# A minibinder against a HicB-like antitoxin

The binder covered a surface of helices, strands and loops on a HicB-like antitoxin domain-containing protein from Lactobacillaceae. The 94-residue design laid its fourth helix across the target's helices, while its second helix met the strands and its third reached a loop late in the target sequence. All structures and changes in binding described here came from computation, not experiment.

Target sequence: MKKNILMYPTIFEEITDESGHYYVVSSPNIPGMHTDGATMQEAVEYAVDAIATMLDGEQYPQPDDPTAWTLQANQQVVYVSVDMDAWQAEKMRMRKLQTVRRTITIPEYLNDQAKALKINVSRVATEALERVLNTAK

Starting binder: SNEELLEYAIMLIKRSKDPALRRQAKRLEKFKEMVEAAGMELTEDMVEMIRNIINLAEDIVEGRVASEEERKLHIHFIPRGATYLVKMLQRAMR

Each mutant was made from the running best, initially the starting binder, and compared with it. Swapped residues always belong to the binder.

## Lys26 to Thr

Swapping Lys26 for Thr left predicted affinity about the same. In helix 2, the lysine had hydrogen-bonded to the target's Ser19 and Tyr22, whereas the shorter threonine made no lasting contact. Those bonds seemed dispensable.

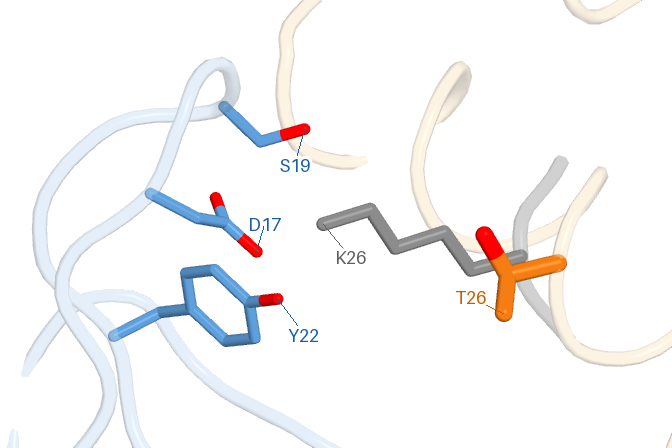
Lys26 to Thr, with the old side chain in gray, the new one in orange, and the target's Asp17, Ser19 and Tyr22 in blue. Each close-up shows one of several predicted models, with close polar atoms joined by dashes; the description keeps to bonds found in a majority of the models.

## Asn55 to Asp

The Asn55 to Asp mutant was predicted to bind about as tightly as the running best. This helix 3 residue traded hydrogen bonds and packing with the target's Arg101 for a salt bridge, apparently an even exchange.

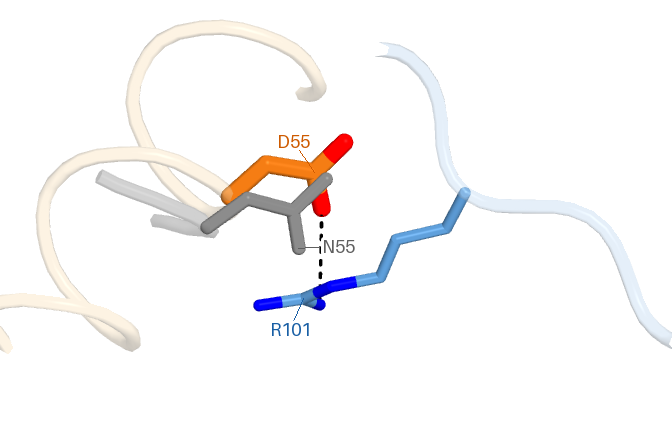
Asn55 to Asp beside the target's Arg101.

## Arg27 to Thr and Arg80 to Glu

Changing Arg27 to Thr and Arg80 to Glu together lowered predicted affinity. In helix 2, Arg27 had hydrogen-bonded to the target's Thr35, while threonine only grazed its His34. In helix 4, Arg80 had formed salt bridges with the target's Asp49 and Glu90 and rested against its Trp87. Glutamate paired with the target's Lys91 and Arg95 instead. The new pairings evidently fell short, though this mutant could not separate the swaps.

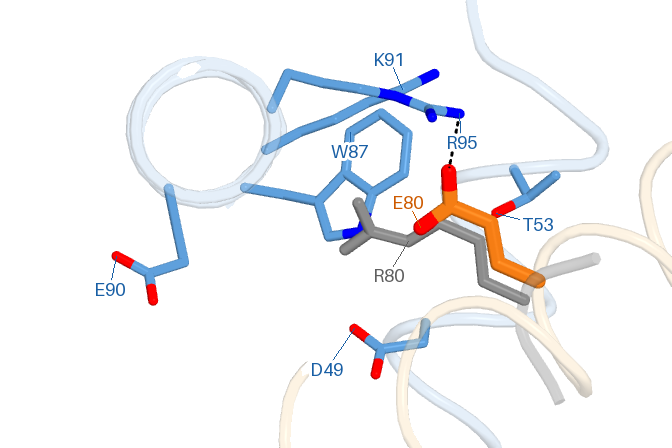
Arg80 to Glu among the target's Asp49, Trp87, Glu90, Lys91 and Arg95.

## Asn52 to Lys

Lys in place of Asn52 made little difference to predicted affinity. The helix 3 asparagine had no persistent partner, and the longer lysine reached the target's Gln98 with a hydrogen bond, perhaps too exposed to matter.

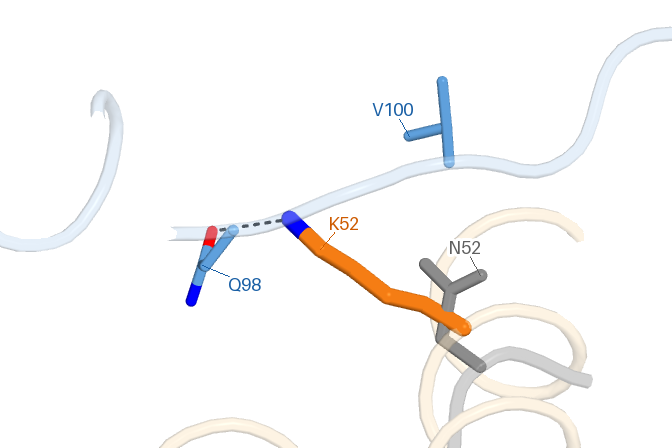
Asn52 to Lys near the target's Gln98 and Val100.

## Asn52 to Asp

With Asn52 changed to Asp, predicted affinity held steady. Neither side chain engaged the target consistently, and the position appeared to tolerate either charge.

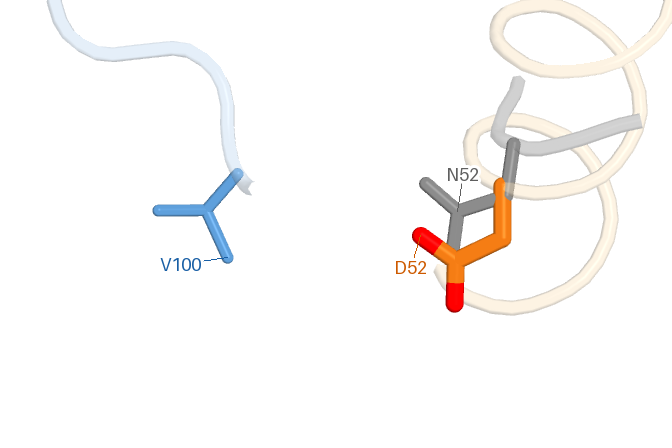
Asn52 to Asp near the target's Val100.

## Arg23 to Ala

Trimming Arg23 to Ala left predicted binding essentially unchanged. Helix 2 gave up a salt bridge to the target's Asp36, which alanine only brushed. The bridge seemed to contribute little, as is common for ion pairs open to water.

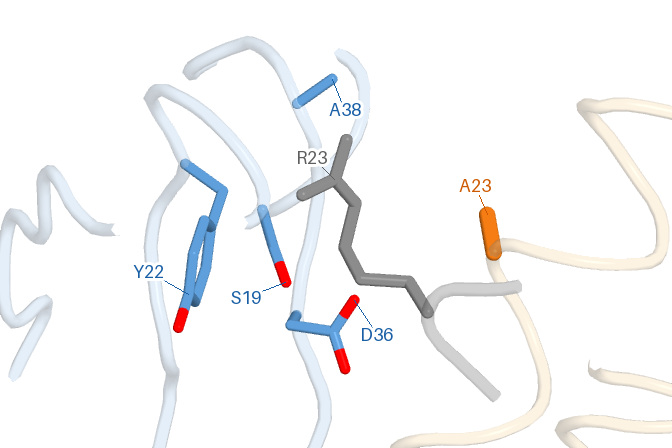
Arg23 to Ala with the target's Ser19, Tyr22, Asp36 and Ala38.

## Lys87 to Tyr

The Lys87 to Tyr mutant was predicted to bind more weakly. From helix 4, the lysine had lain along the target's Met54 and Glu58 and hydrogen-bonded to the backbone of its Thr53 and Asp56. Tyrosine kept the packing and bonded to the target's Glu58, but lost those backbone bonds. Lysine's charged tip probably suited the backbone oxygens where this target helix ends.

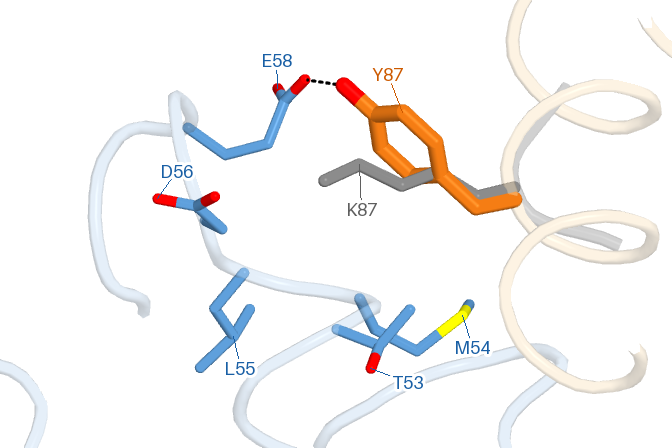
Lys87 to Tyr with the target's Thr53, Met54, Asp56 and Glu58.

## Glu48 to Met

Predicted affinity was similar after swapping Glu48 for Met. Neither residue held a contact with the target from this helix 3 position, so the added hydrophobic surface apparently went unused.

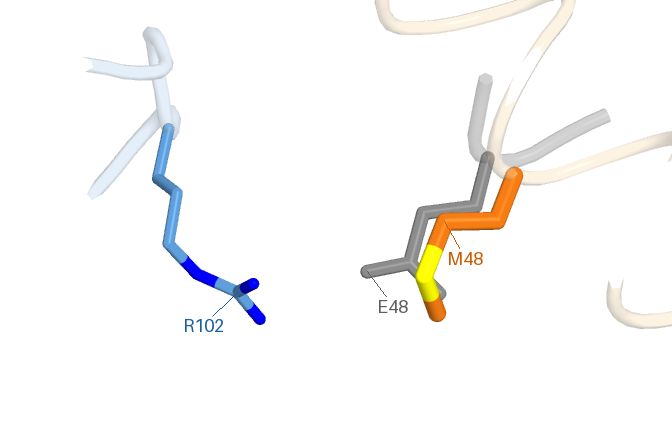
Glu48 to Met near the target's Arg102.

## Gln90 to Asn

Shortening Gln90 to Asn had no clear effect on predicted affinity. Both amides hydrogen-bonded from helix 4 to the backbone of the target's Pro31, suggesting that either length would serve.

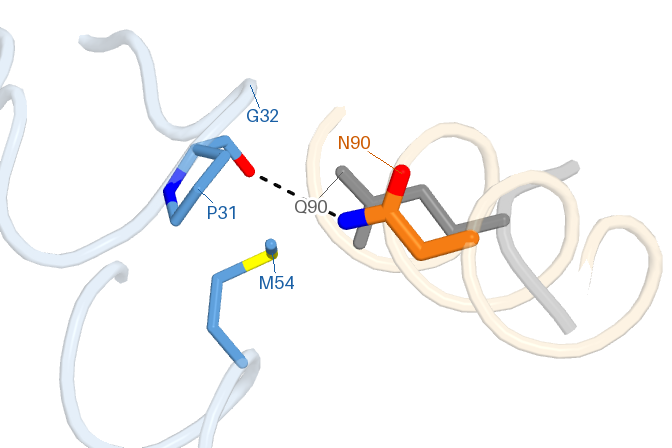
Gln90 to Asn with the target's Pro31, Gly32 and Met54.

## Lys87 to Trp

Predicted affinity was lower with Trp replacing Lys87. Tryptophan lay against the target's Met54 and Glu58 and hydrogen-bonded to both, reaching Met54 through its backbone. Like tyrosine, it lacked the positive charge and the bonds to the target's Thr53 and Asp56, and bulk seemed a poor substitute.

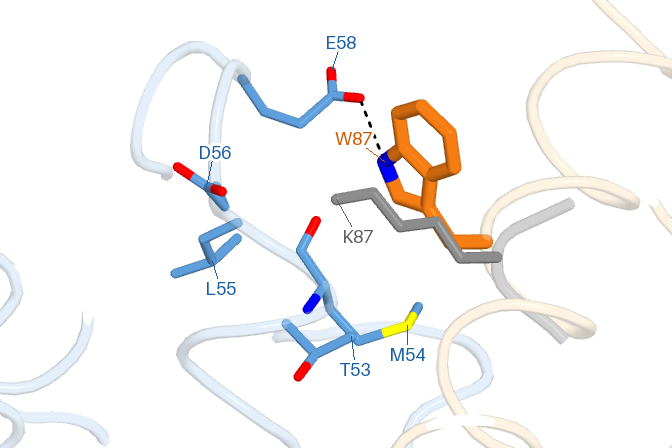
Lys87 to Trp with the target's Thr53, Met54, Asp56 and Glu58.

## Arg91 to Tyr

Exchanging Arg91 for Tyr scarcely altered predicted binding. A salt bridge from helix 4 to the target's Glu58 became a glancing contact. The binder's Arg94 also paired with that glutamate, which may have made Arg91 redundant.

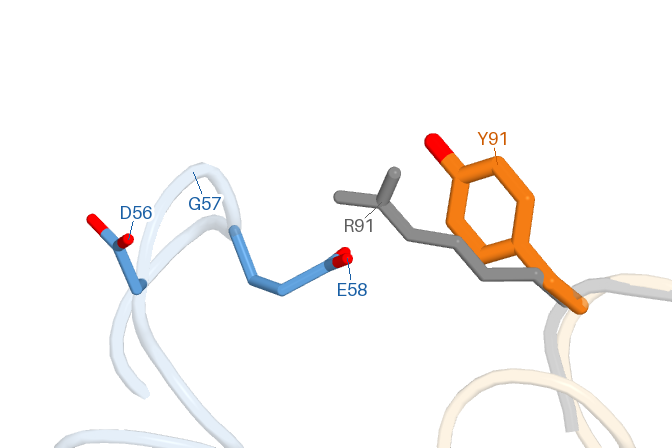
Arg91 to Tyr beside the target's Asp56, Gly57 and Glu58.

## Arg80 to Ala

With Arg80 cut back to Ala, the binder was predicted to bind more weakly. The salt bridges to the target's Asp49 and Glu90 and the packing against its Trp87 disappeared, leaving a faint contact with Asp49. As a lone swap, this suggested that the arginine itself was an anchor.

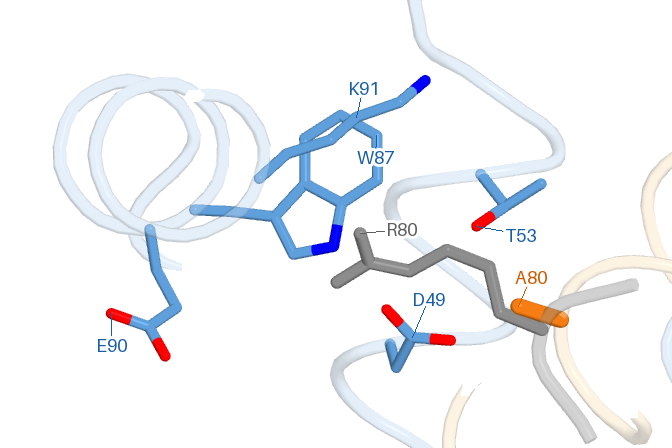
Arg80 to Ala with the target's Asp49, Trp87 and Glu90.

## Arg80 to Asn and Lys87 to Val

Combining Arg80 to Asn with Lys87 to Val gave lower predicted affinity. Asparagine replaced the salt bridges with hydrogen bonds to the target's Asp49 and Thr53. Valine sat against the target's Thr53 and Met54 but could not supply lysine's backbone bonds. Either loss could have been responsible.

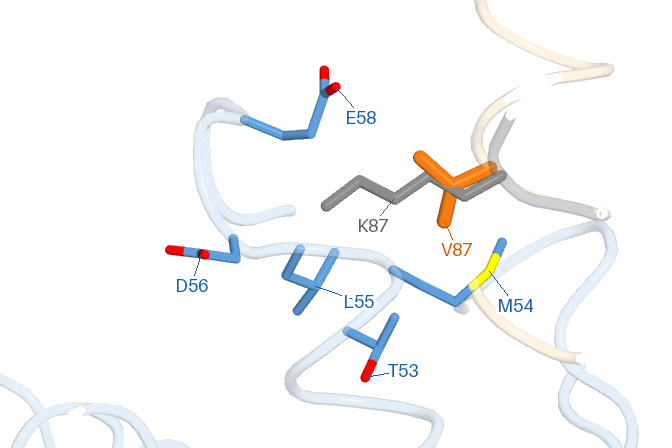
Lys87 to Val with the target's Thr53, Met54, Asp56 and Glu58.

## Lys87 to Asn

Predicted affinity fell when Lys87 became Asn. The binder settled in a different position, with asparagine bonding to the backbone of the target's His34 and touching its Ala50, Thr53 and Met54. A short polar group apparently could not stand in for lysine's reach and charge.

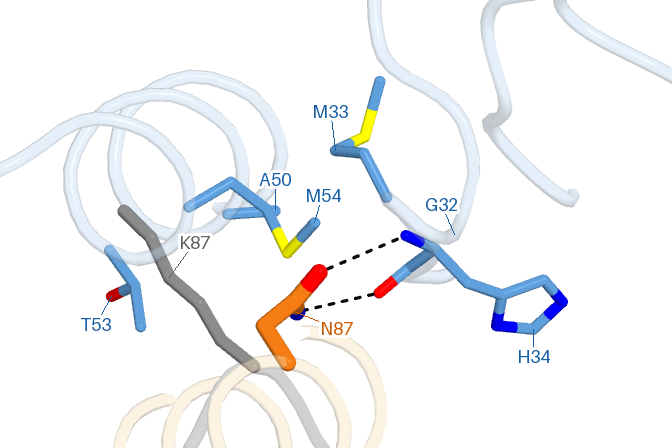
Lys87 to Asn, with the old binder overlaid on the new pose, near the target's His34, Ala50, Thr53 and Met54.

## Arg23 to Val

The Arg23 to Val swap was predicted to weaken binding. Valine rested against the target's Tyr22 and Asp36 in place of the salt bridge, and the binder's Lys26 lost its bond to Tyr22. Both interactions had been given up earlier without penalty, so the contacts did not explain the result. Valine's branched shape may have suited the helix less well than alanine.

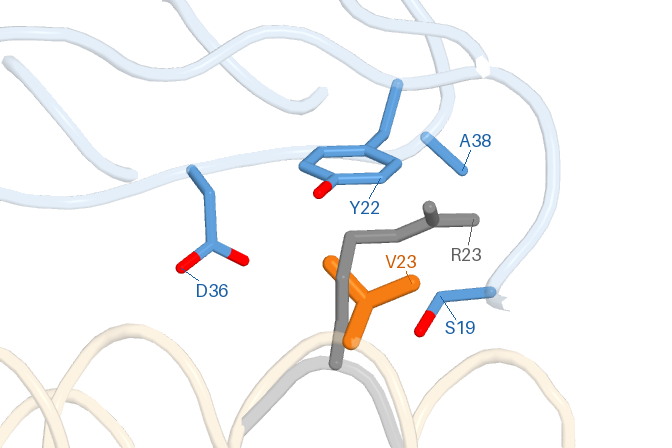
Arg23 to Val with the target's Ser19, Tyr22, Asp36 and Ala38.

## Arg80 to Ile

Ile in place of Arg80 lowered predicted affinity. It touched the target's Asp49 and Met94 without forming salt bridges, and the binder moved on the target. Hydrophobic contact seemed unable to replace a charged partner for Asp49.

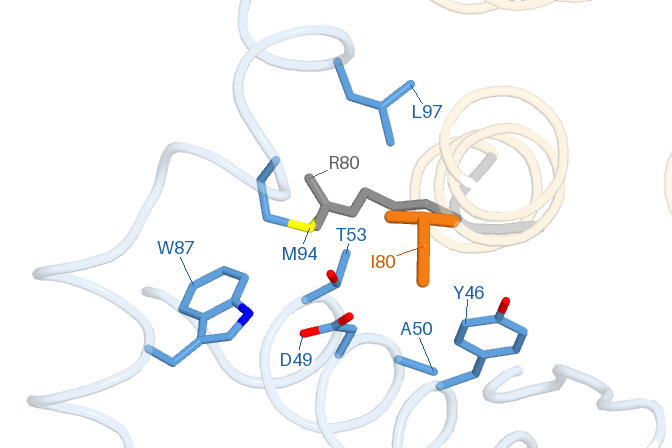
Arg80 to Ile with the target's Tyr46, Asp49, Trp87 and Met94.

## Asn55 to Phe and Arg80 to Trp

A mutant carrying both Asn55 to Phe and Arg80 to Trp was predicted to bind more weakly. Phenylalanine left the target's Arg101 for its Thr99, and the binder's Asp59 also lost its bridge to Arg101. Tryptophan hydrogen-bonded to the target's Thr53 instead of pairing with its acids. The result fitted the other Arg80 swaps, although Phe55 may have contributed. The starting binder remained the running best.

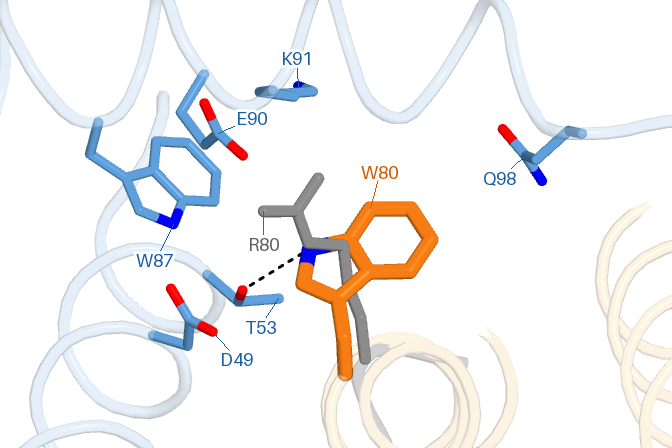
Arg80 to Trp with the target's Asp49, Thr53, Trp87 and Glu90.

## His76 to Phe

Predicted affinity was higher with His76 changed to Phe, and this mutant became the running best. In helix 4, histidine had leaned on the target's Met94, while phenylalanine lay against its Asp49. That change alone did not explain the gain, but a less polar ring may have been easier to bury near the target's Tyr46 and Met94.

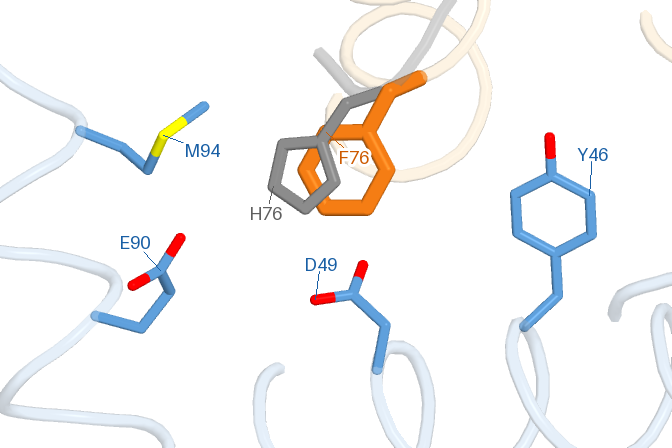
His76 to Phe among the target's Tyr46, Asp49, Glu90 and Met94.

## Lys30 to Arg and Pro79 to Lys

Adding Lys30 to Arg and Pro79 to Lys to the Phe76 design raised predicted affinity, and both swaps were kept. In helix 2, Arg30 hydrogen-bonded to the target's His34, which lysine had only skimmed. In helix 4, Pro79 had made slight contact with the target's Tyr46. Lys79 lay against that ring and reached the target's Asp36, forming a salt bridge and a backbone hydrogen bond. Removing proline may also have steadied the helix, but neither swap was tested alone.

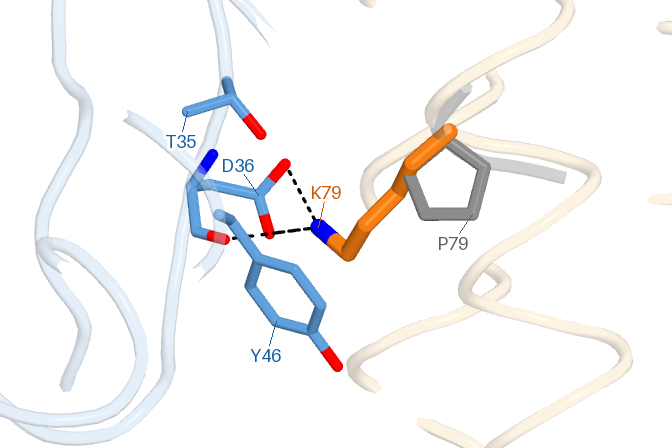
Pro79 to Lys with the target's Thr35, Asp36 and Tyr46.

## The final design

The best design overall carried Arg30, Phe76 and Lys79. It was predicted to bind far more tightly than the starting binder, and its interface was modelled with confidence.

Final binder: SNEELLEYAIMLIKRSKDPALRRQAKRLERFKEMVEAAGMELTEDMVEMIRNIINLAEDIVEGRVASEEERKLHIFFIKRGATYLVKMLQRAMR

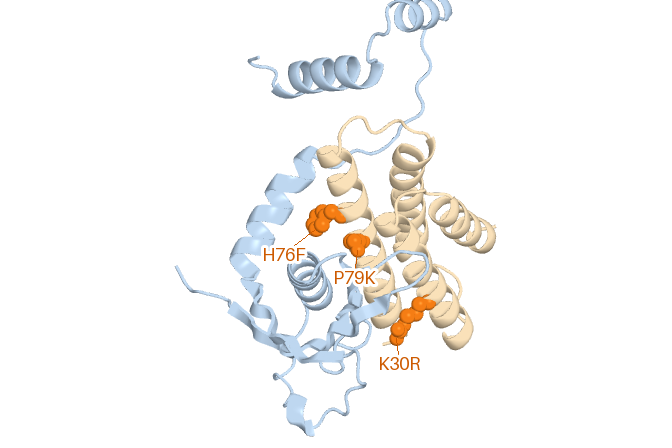
The final complex, with the target in pale blue, the binder in pale orange and the side chains that differ from the start as orange spheres.

## What the target wanted from a binder

The predictions favored long, positively charged side chains at two positions in helix 4: Arg80, paired with the target's Asp49, and Lys87, bonded to the backbone of its Thr53 and Asp56. They also favored phenylalanine at 76, which in the final model nestled against the target's Tyr46, Asp49 and Met94. Arg30 and Lys79, reaching the target's His34 and Asp36, were favored as a pair.

The binder's Leu73, Phe77, Thr83, Tyr84 and Val86 supplied further packing, and its Glu58 and Asp59 paired with the target's Arg101, though none of these was varied. Binder positions 26, 48, 52, 55, 90 and 91 tolerated the single swaps tried, and position 23 accepted alanine. The predictions argued against valine at 23 and against replacing Arg80 or Lys87 with small, hydrophobic or aromatic residues, even when the replacement made new contacts.